The surface this antibody covers is a patch of leucines, valine and proline on the target's strands, bordered by loops rich in charged residues and by the C-terminal tail. The target is the PRC barrel domain of ribosome maturation factor RimM from Halalkalibacterium halodurans, and our binder is an Fv.

The target sequence: EGEFFYHEIIGCSVVTIAGEELGKVKEILSPGANDVWVVQCRRGGKDLLIPYIEQVVKQVDLEKQQITIEPMEGL

The starting Fv: VH: EVKLQESGPSLVKPSQTLSLTCSVTGDPITFFAYSWIRQFPGNRLEYMGFVKYDGSTYYNPSLKSRISITRDTSKNQYYLDLNSVTTEDTAVYYCANSQGDYWGQGTTVTVSS VL: DIELTQSPATLSVTPGNSVSISCRASQSVTYDGKIAMLFWYQQKSHESPRLLIKYAFALDSGIPSRFSGSGSGTDFTLSINSVETEDLAVYFCQQGFDGRHTFGGGTKLEIK

Co-folded model of the target and the binder:
Amino acid sequence: EGEFFYHEIIGCSVVTIAGEELGKVKEILSPGANDVWVVQCRRGGKDLLIPYIEQVVKQVDLEKQQITIEPMEGL
Amino acid sequence: EVKLQESGPSLVKPSQTLSLTCSVTGDPITFFAYSWIRQFPGNRLEYMGFVKYDGSTYYNPSLKSRISITRDTSKNQYYLDLNSVTTEDTAVYYCANSQGDYWGQGTTVTVSS
Amino acid sequence: DIELTQSPATLSVTPGNSVSISCRASQSVTYDGKIAMLFWYQQKSHESPRLLIKYAFALDSGIPSRFSGSGSGTDFTLSINSVETEDLAVYFCQQGFDGRHTFGGGTKLEIK
Repeated sequence: EGEFFYHEIIGCSVVTIAGEELGKVKEILSPGANDVWVVQCRRGGKDLLIPYIEQVVKQVDLEKQQITIEPMEGL
Repeated sequence: EVKLQESGPSLVKPSQTLSLTCSVTGDPITFFAYSWIRQFPGNRLEYMGFVKYDGSTYYNPSLKSRISITRDTSKNQYYLDLNSVTTEDTAVYYCANSQGDYWGQGTTVTVSS
Repeated sequence: DIELTQSPATLSVTPGNSVSISCRASQSVTYDGKIAMLFWYQQKSHESPRLLIKYAFALDSGIPSRFSGSGSGTDFTLSINSVETEDLAVYFCQQGFDGRHTFGGGTKLEIK
């Protein structure tokens, strides 16, 4: 329920809670239990690194292949 | 690709207000938080504060009575005002996105009579 | 606020050798026991800081793999495997727990 296979997450679109599309997940970094999702930004530039914690990842909709994030305080 | 650039005076007299502008290109400043950070002689870095995507702010408590961070989303700029400066405020001032990926080149501000 | 103590303040290394830089936080910087809001920067002379490591372990885009980060709780380490002459810089840790960002005092890496 809060657990996803990597192939289900890679390729998902990433949007902010305001609806702004940031890019797509291209890779997951997982040193043990802590995942960081690497997002290739649609505007170019450096990849965006999203920590998979409830303070940041607000919704994962696998049917829409869309992930909704809220940037953390000071992110 | 996001680019940030600081602008403003390089010399400010004691007791005056230091005002700086950060111009951001690449992303709207409403996507993430954007920060002001300064570096004193001797390399010490101090995080001054940030403005969030929704316009709310955080200020370092050591500066709380003197600092104001504002923005103009139509110009994609955000601003630093630091009141009542002293020579101890002499530093290189950086704007940066709060994730730390993108920094301006920095602007040196000297506070001197 | 959360104090970050870096050690050593200065270290000197022959190219090809490895080094580690310690950052100790006065309290935990980890959300929910999962992700540490601990970051590492490199600053070369006359340049802005450059982000190396996010979340204690994750290399930022374009950072050489000889850099790595580790640690949990309050104790964190930046490691540079096989130091190169271009690694001459000051290294800073930074935490962002609860939006209350602070920096460590820096570690100056000198190349012999």

Every structure here is computed, and every outcome reflects how a prediction model rates the interface, not a measurement. Antibody residues are marked heavy or light and numbered sequentially along each chain; all others belong to the target. We build each mutant on the reference, the best design so far.

## Mutant 1

We begin with light I35A/M37I, which is predicted to be neutral. In CDR-L1, light Ala35 keeps Ile53 but loses Asn34 and Pro51, while light Ile37 keeps Met72 but loses Leu75. New hydrogen bonds elsewhere, to the backbones of Glu73 and Gly74, may compensate. The starting design remains the reference.

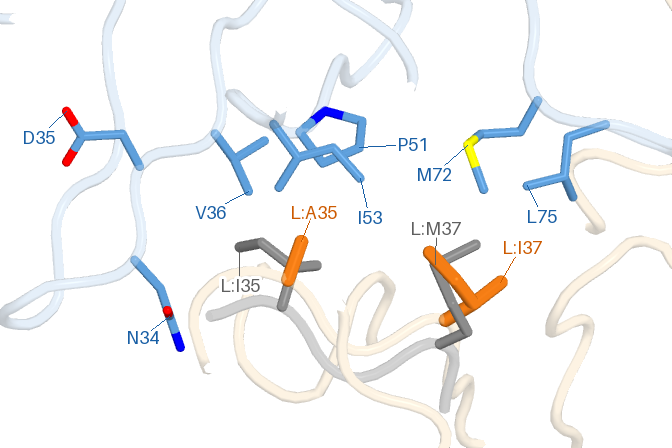
Light I35A/M37I near Pro51, Ile53, Met72 and Leu75, with old side chains gray, new ones orange and target residues blue. Only one of the repeated predictions is pictured each time, with dashes for its possible hydrogen bonds; some don't hold up in repeat predictions, and the text doesn't count them.

## Mutant 2

Heavy F31M leaves predicted affinity about the same. This CDR-H1 phenylalanine rests against Glu20, Leu22 and Arg43, and methionine gives up only Leu22, so the ring seems dispensable. We keep the reference.

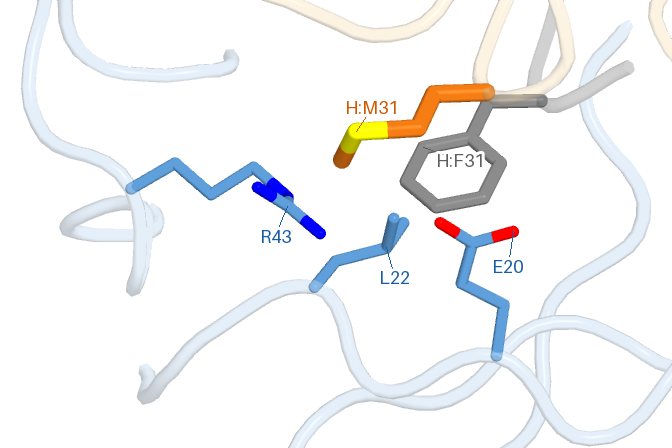
Heavy F31M beside Glu20, Leu22 and Arg43.

## Mutant 3

With light D32R, predicted binding is essentially unchanged. The CDR-L1 aspartate hydrogen-bonds to Gln55 but sits near the like-charged Glu54. Arginine instead pairs with Glu27 and touches Leu29. The antibody now sits differently on the target, so this is no simple local repair, and we leave it behind.

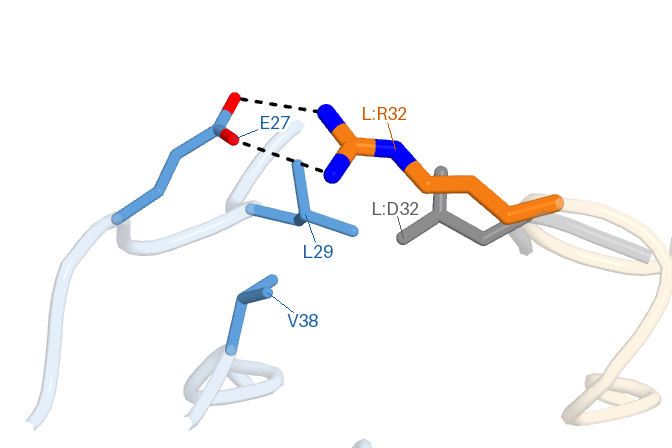
Light D32R near Glu27 and Leu29, with the old binder laid onto the new pose.

## Mutant 4

Heavy Y53S with light I35V/Y55R makes predicted affinity fall sharply, and we discard it. In the reference, heavy Tyr53 hydrogen-bonds to Glu70, light Ile35 meets Pro51 and Ile53, and light Tyr55 covers Val36, Leu49 and Pro51. The mutant cannot be placed reliably. Arginine may suit that hydrophobic patch poorly, but we cannot separate the three changes.

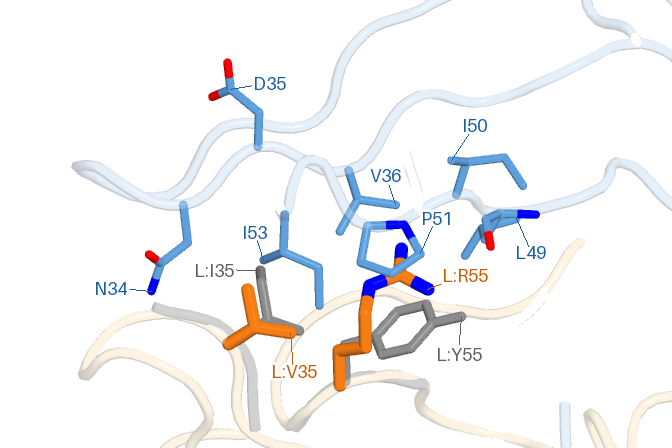
Light I35V/Y55R near Val36, Leu49, Pro51 and Ile53, overlaid on the reference pose.

## Mutant 5

Heavy Y53H, in CDR-H2, is predicted to be neutral and is not retained. Histidine trades the hydrogen bond with Glu70 for one to the backbone of Pro71, and leans against that proline. Another polar ring apparently serves about as well.

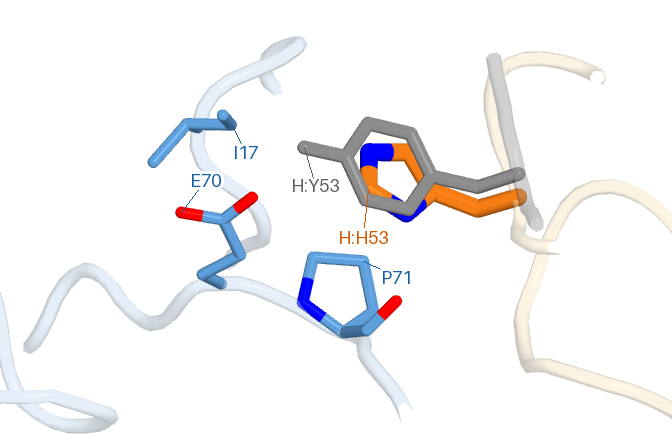
Heavy Y53H beside Ile17, Glu70 and Pro71.

## Mutant 6

Light Y31D/G96T/D98N is a far poorer predicted binder, so the reference stands. Light Tyr31 lies against Ile53, Gln55 and Met72, whereas the two CDR-L3 residues only graze Glu73. No trustworthy complex emerges for the mutant. An extra negative charge near the acidic Glu54 could be at fault, as could crowding from threonine.

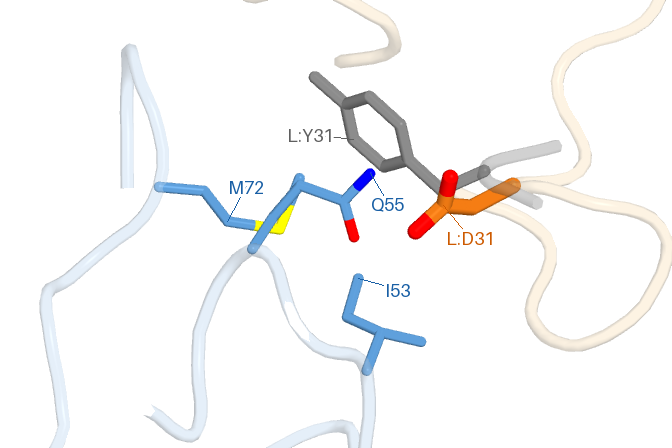
Light Y31D near Ile53, Gln55 and Met72, overlaid on the reference pose.

## Mutant 7

For heavy K52Y with light D32G, predicted binding is much weaker, and neither change stays. Heavy Lys52 only brushes Glu73, while light Asp32 bonds to Gln55. Tyrosine might crowd the target's tail, or glycine might loosen CDR-L1, but the modelled complex is too uncertain to tell.

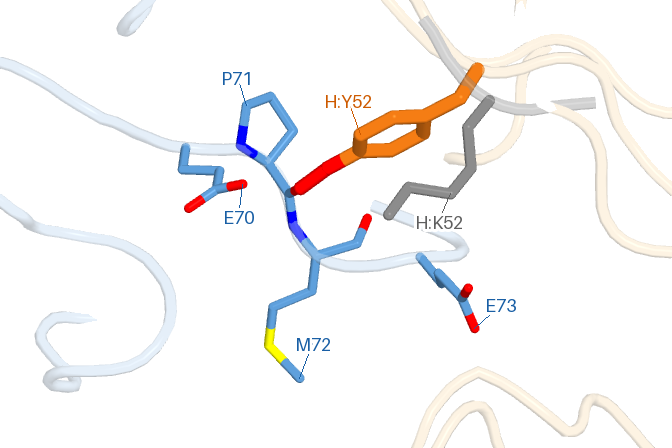
Heavy K52Y alongside Glu70, Pro71, Met72 and Glu73.

## Mutant 8

Heavy D101S/Y102F with light G99S is predicted to be strongly deleterious and is dropped. In the reference, both CDR-H3 residues hydrogen-bond with Lys46, and light Gly99 skims Glu73. Phenylalanine lacks tyrosine's hydroxyl, which may cost a bond to the target's backbone, although we have no dependable arrangement to check.

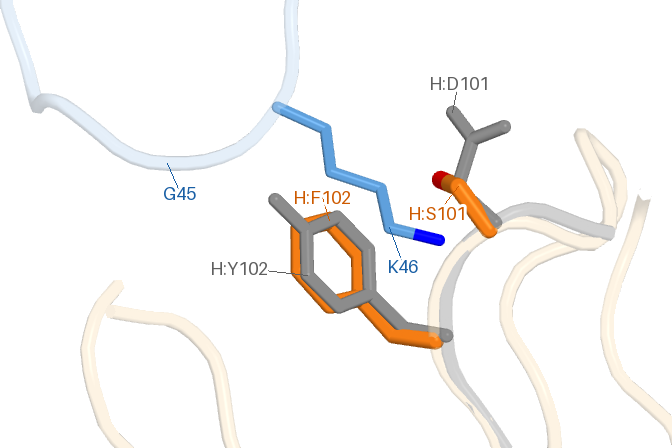
Heavy D101S/Y102F near Gly45 and Lys46, overlaid on the reference pose.

## Mutant 9

With heavy D101Q alone, predicted affinity rises, and this becomes the reference. Glutamine preserves the backbone hydrogen bond to Lys46, lies against that lysine and adds a bond to the backbone of Asp47. Its longer reach and amide, which can donate hydrogen bonds, plausibly explain the gain. Light Ser61 also picks up a bond to the Asp47 backbone, and heavy Gly26 one to Arg43.

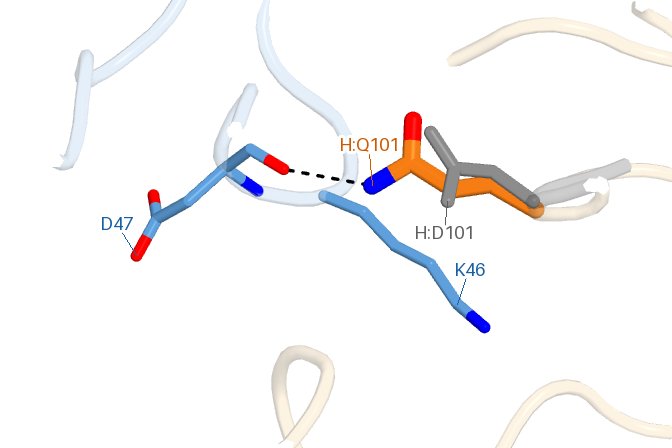
Heavy D101Q beside Lys46 and Asp47.

## Mutant 10

Heavy G26A/S98K/Y102S decreases predicted affinity steeply, so we set it aside. The original residues hydrogen-bond to Arg43, Leu75 and Lys46, respectively, and the mutant finds no convincing fit. Lysine may be too large beside the tail, and serine is probably too short to replace tyrosine, but no change is isolated.

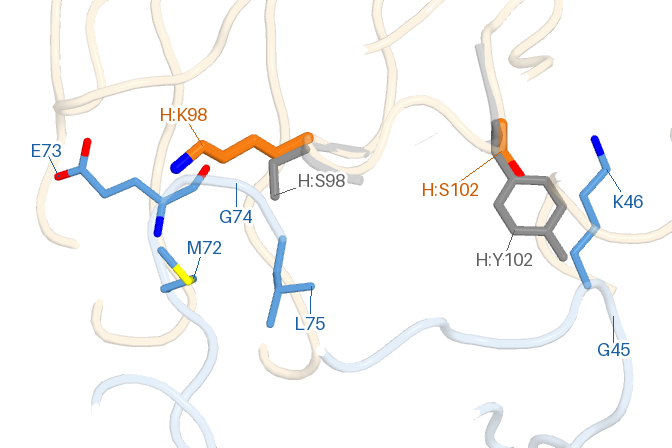
Heavy S98K/Y102S with Lys46, Gly74 and Leu75.

## Mutant 11

Heavy Q99F with light D32V gives weaker predicted binding and is not kept. Phenylalanine still touches Leu48 and Leu75, but the backbone-to-backbone hydrogen bond with Leu75 disappears, perhaps because the ring shifts CDR-H3. Light position 32 has no consistent contact before or after, though it could act indirectly.

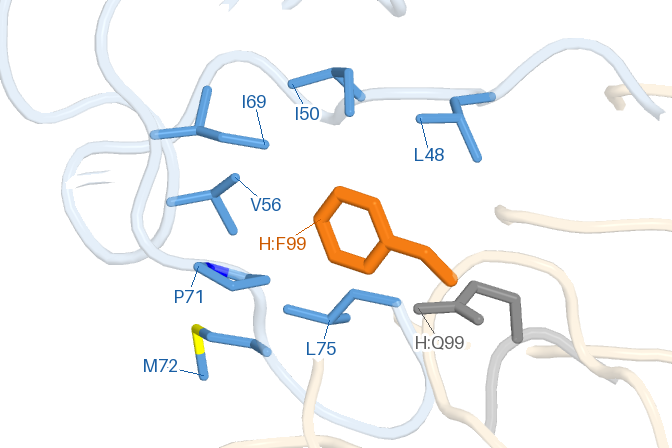
Heavy Q99F among Leu48, Pro71, Met72 and Leu75.

## Mutant 12

Heavy F31I with light Y55W is a better predicted binder, and both changes enter the reference. In CDR-L2, tryptophan retains Val36, Leu49 and Pro51, including the bond to the Leu49 backbone. Heavy Ile31 keeps only Glu20, and heavy Gly26 loses its bond to Arg43. Meanwhile, light Met37 reaches Gly74 and light Ala58 reaches Val36. The broader ring may cover the hydrophobic patch better, but the credit belongs to the pair.

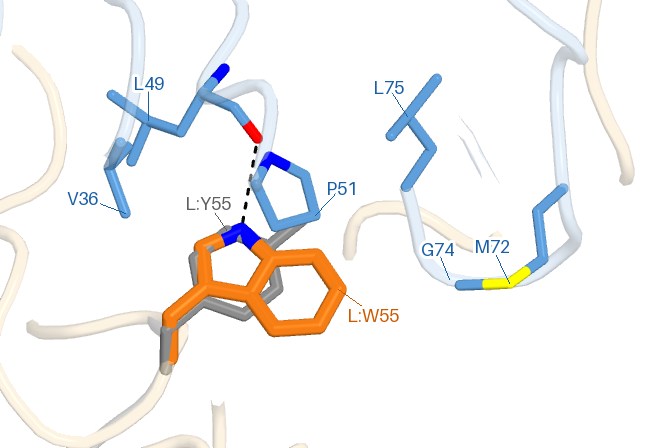
Light Y55W with Val36, Leu49 and Pro51.

## Mutant 13

Heavy K52S with light Y31T/F39Q is predicted to be beneficial, and we carry all three forward. Heavy Ser52 just reaches Pro71, light Thr31 only grazes Ile53 and Gln55 where tyrosine packed, and light Gln39 loses a faint touch on Gly74. Heavy Phe32 gains Leu75, while the contacts just acquired by light Met37 and Ala58 vanish. Smaller side chains may let the surfaces settle together, but the contacts do not clearly explain the gain.

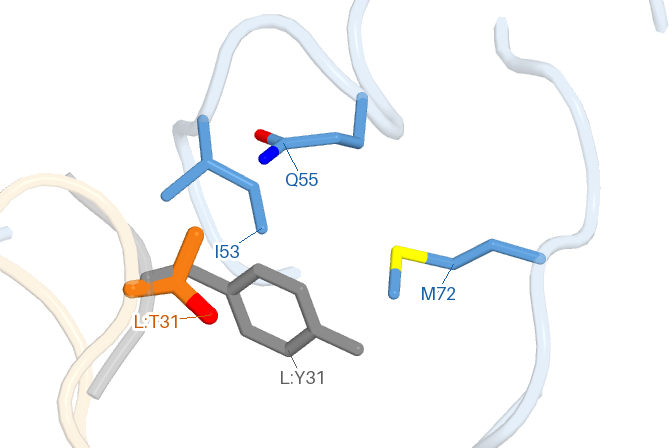
Light Y31T beside Ile53, Gln55 and Met72.

## Mutant 14

With heavy Y53M and light K34Q/F57Q, predicted affinity falls a long way, and the reference holds. Heavy Met53 keeps Pro71 but loses Glu70, and light Gln34 loses the bond to Asn34. Light Phe57 spans Leu29, Pro31 and Val36, whereas glutamine meets only Pro31. Light-chain bonds to the backbones of Asp47, Leu49 and Gly74 also go, suggesting widespread disruption.

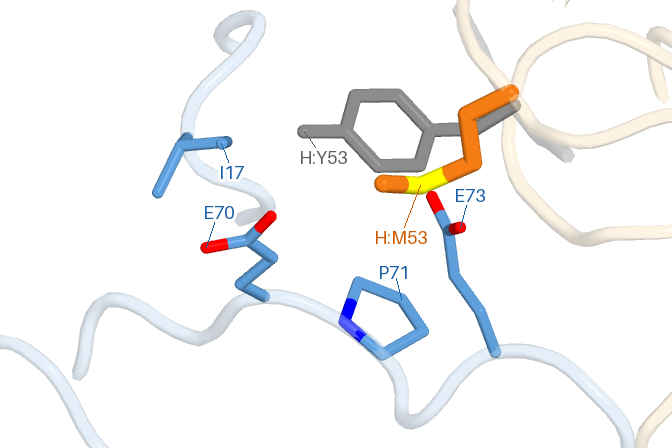
Heavy Y53M near Glu70, Pro71 and Glu73.

## Mutant 15

Heavy G26R/S52F with light F57I is a much poorer predicted binder and goes no further. Light Ile57 holds only Pro31, so hydrophobicity alone may not replace the ring. Heavy Phe52 reaches Met72, but neighbouring heavy Tyr53 loses its bond to Glu70, possibly through crowding. Heavy Arg26 loses glycine's slight contact with Arg43.

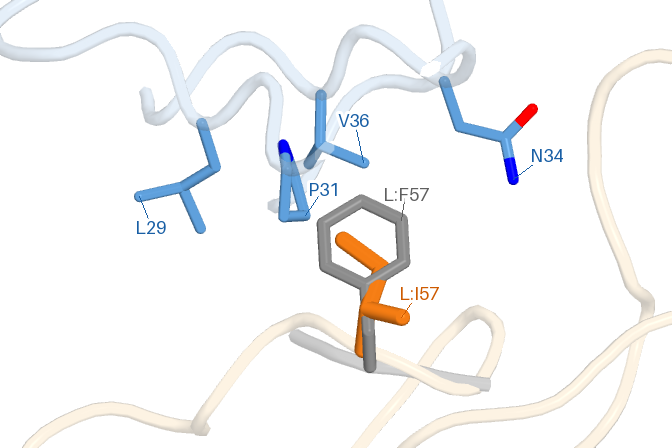
Light F57I with Leu29, Pro31 and Val36.

## Mutant 16

Heavy D27S/F32I makes predicted binding far weaker, and we keep the reference. Serine forfeits the salt bridge to Arg43. Phenylalanine nestles among Leu22, Leu48, Pro71 and Leu75, while isoleucine scarcely reaches the last two. Either CDR-H1 loss could matter, and new contacts from heavy Pro28 and light Trp55 apparently cannot compensate.

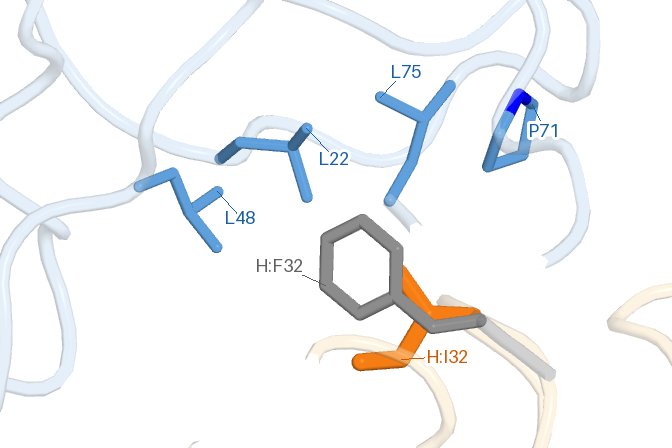
Heavy F32I among Leu22, Leu48, Pro71 and Leu75.

## What the predictions favor

The best design is mutant 13, a far better predicted binder than the start. It carries heavy F31I/K52S/D101Q and light Y31T/F39Q/Y55W.

Its sequence: VH: EVKLQESGPSLVKPSQTLSLTCSVTGDPITIFAYSWIRQFPGNRLEYMGFVSYDGSTYYNPSLKSRISITRDTSKNQYYLDLNSVTTEDTAVYYCANSQGQYWGQGTTVTVSS VL: DIELTQSPATLSVTPGNSVSISCRASQSVTTDGKIAMLQWYQQKSHESPRLLIKWAFALDSGIPSRFSGSGSGTDFTLSINSVETEDLAVYFCQQGFDGRHTFGGGTKLEIK

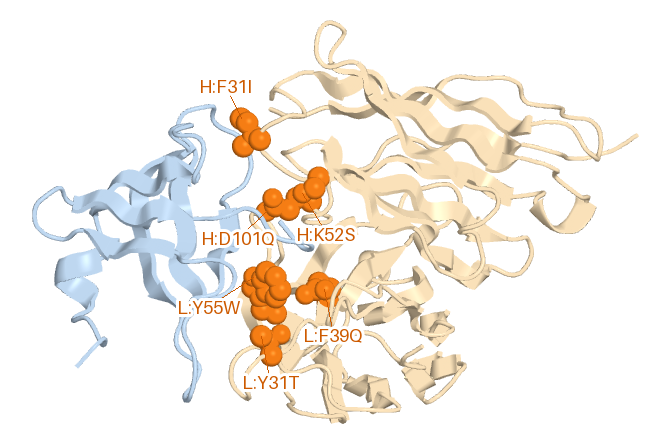
The final complex, with the target pale blue, the binder pale orange and side chains that differ from the start as orange spheres.

So what does this target want? The predictions favor aromatic rings over its hydrophobic patches: heavy Phe32 between Leu22, Leu48 and the tail, light Trp55 on Val36 and Pro51, and light Phe57 across Leu29, Pro31 and Val36.

Around these, they favor polar partners: an acid at heavy 27 for Arg43, a hydrogen-bonding ring at heavy 53 for Glu70 or Pro71, and heavy Gln101 and Tyr102 along Lys46 and Asp47. Only that glutamine's benefit is isolated by a single change. Neither chain needs a ring at position 31.

The cautions come from combined changes and are therefore tentative. The predictions favor keeping heavy 52 small, and avoiding bulky replacements at heavy 98 and 99, a positive charge at light 55, a negative charge at light 31, and the loss of the rings at heavy 32 and light 57.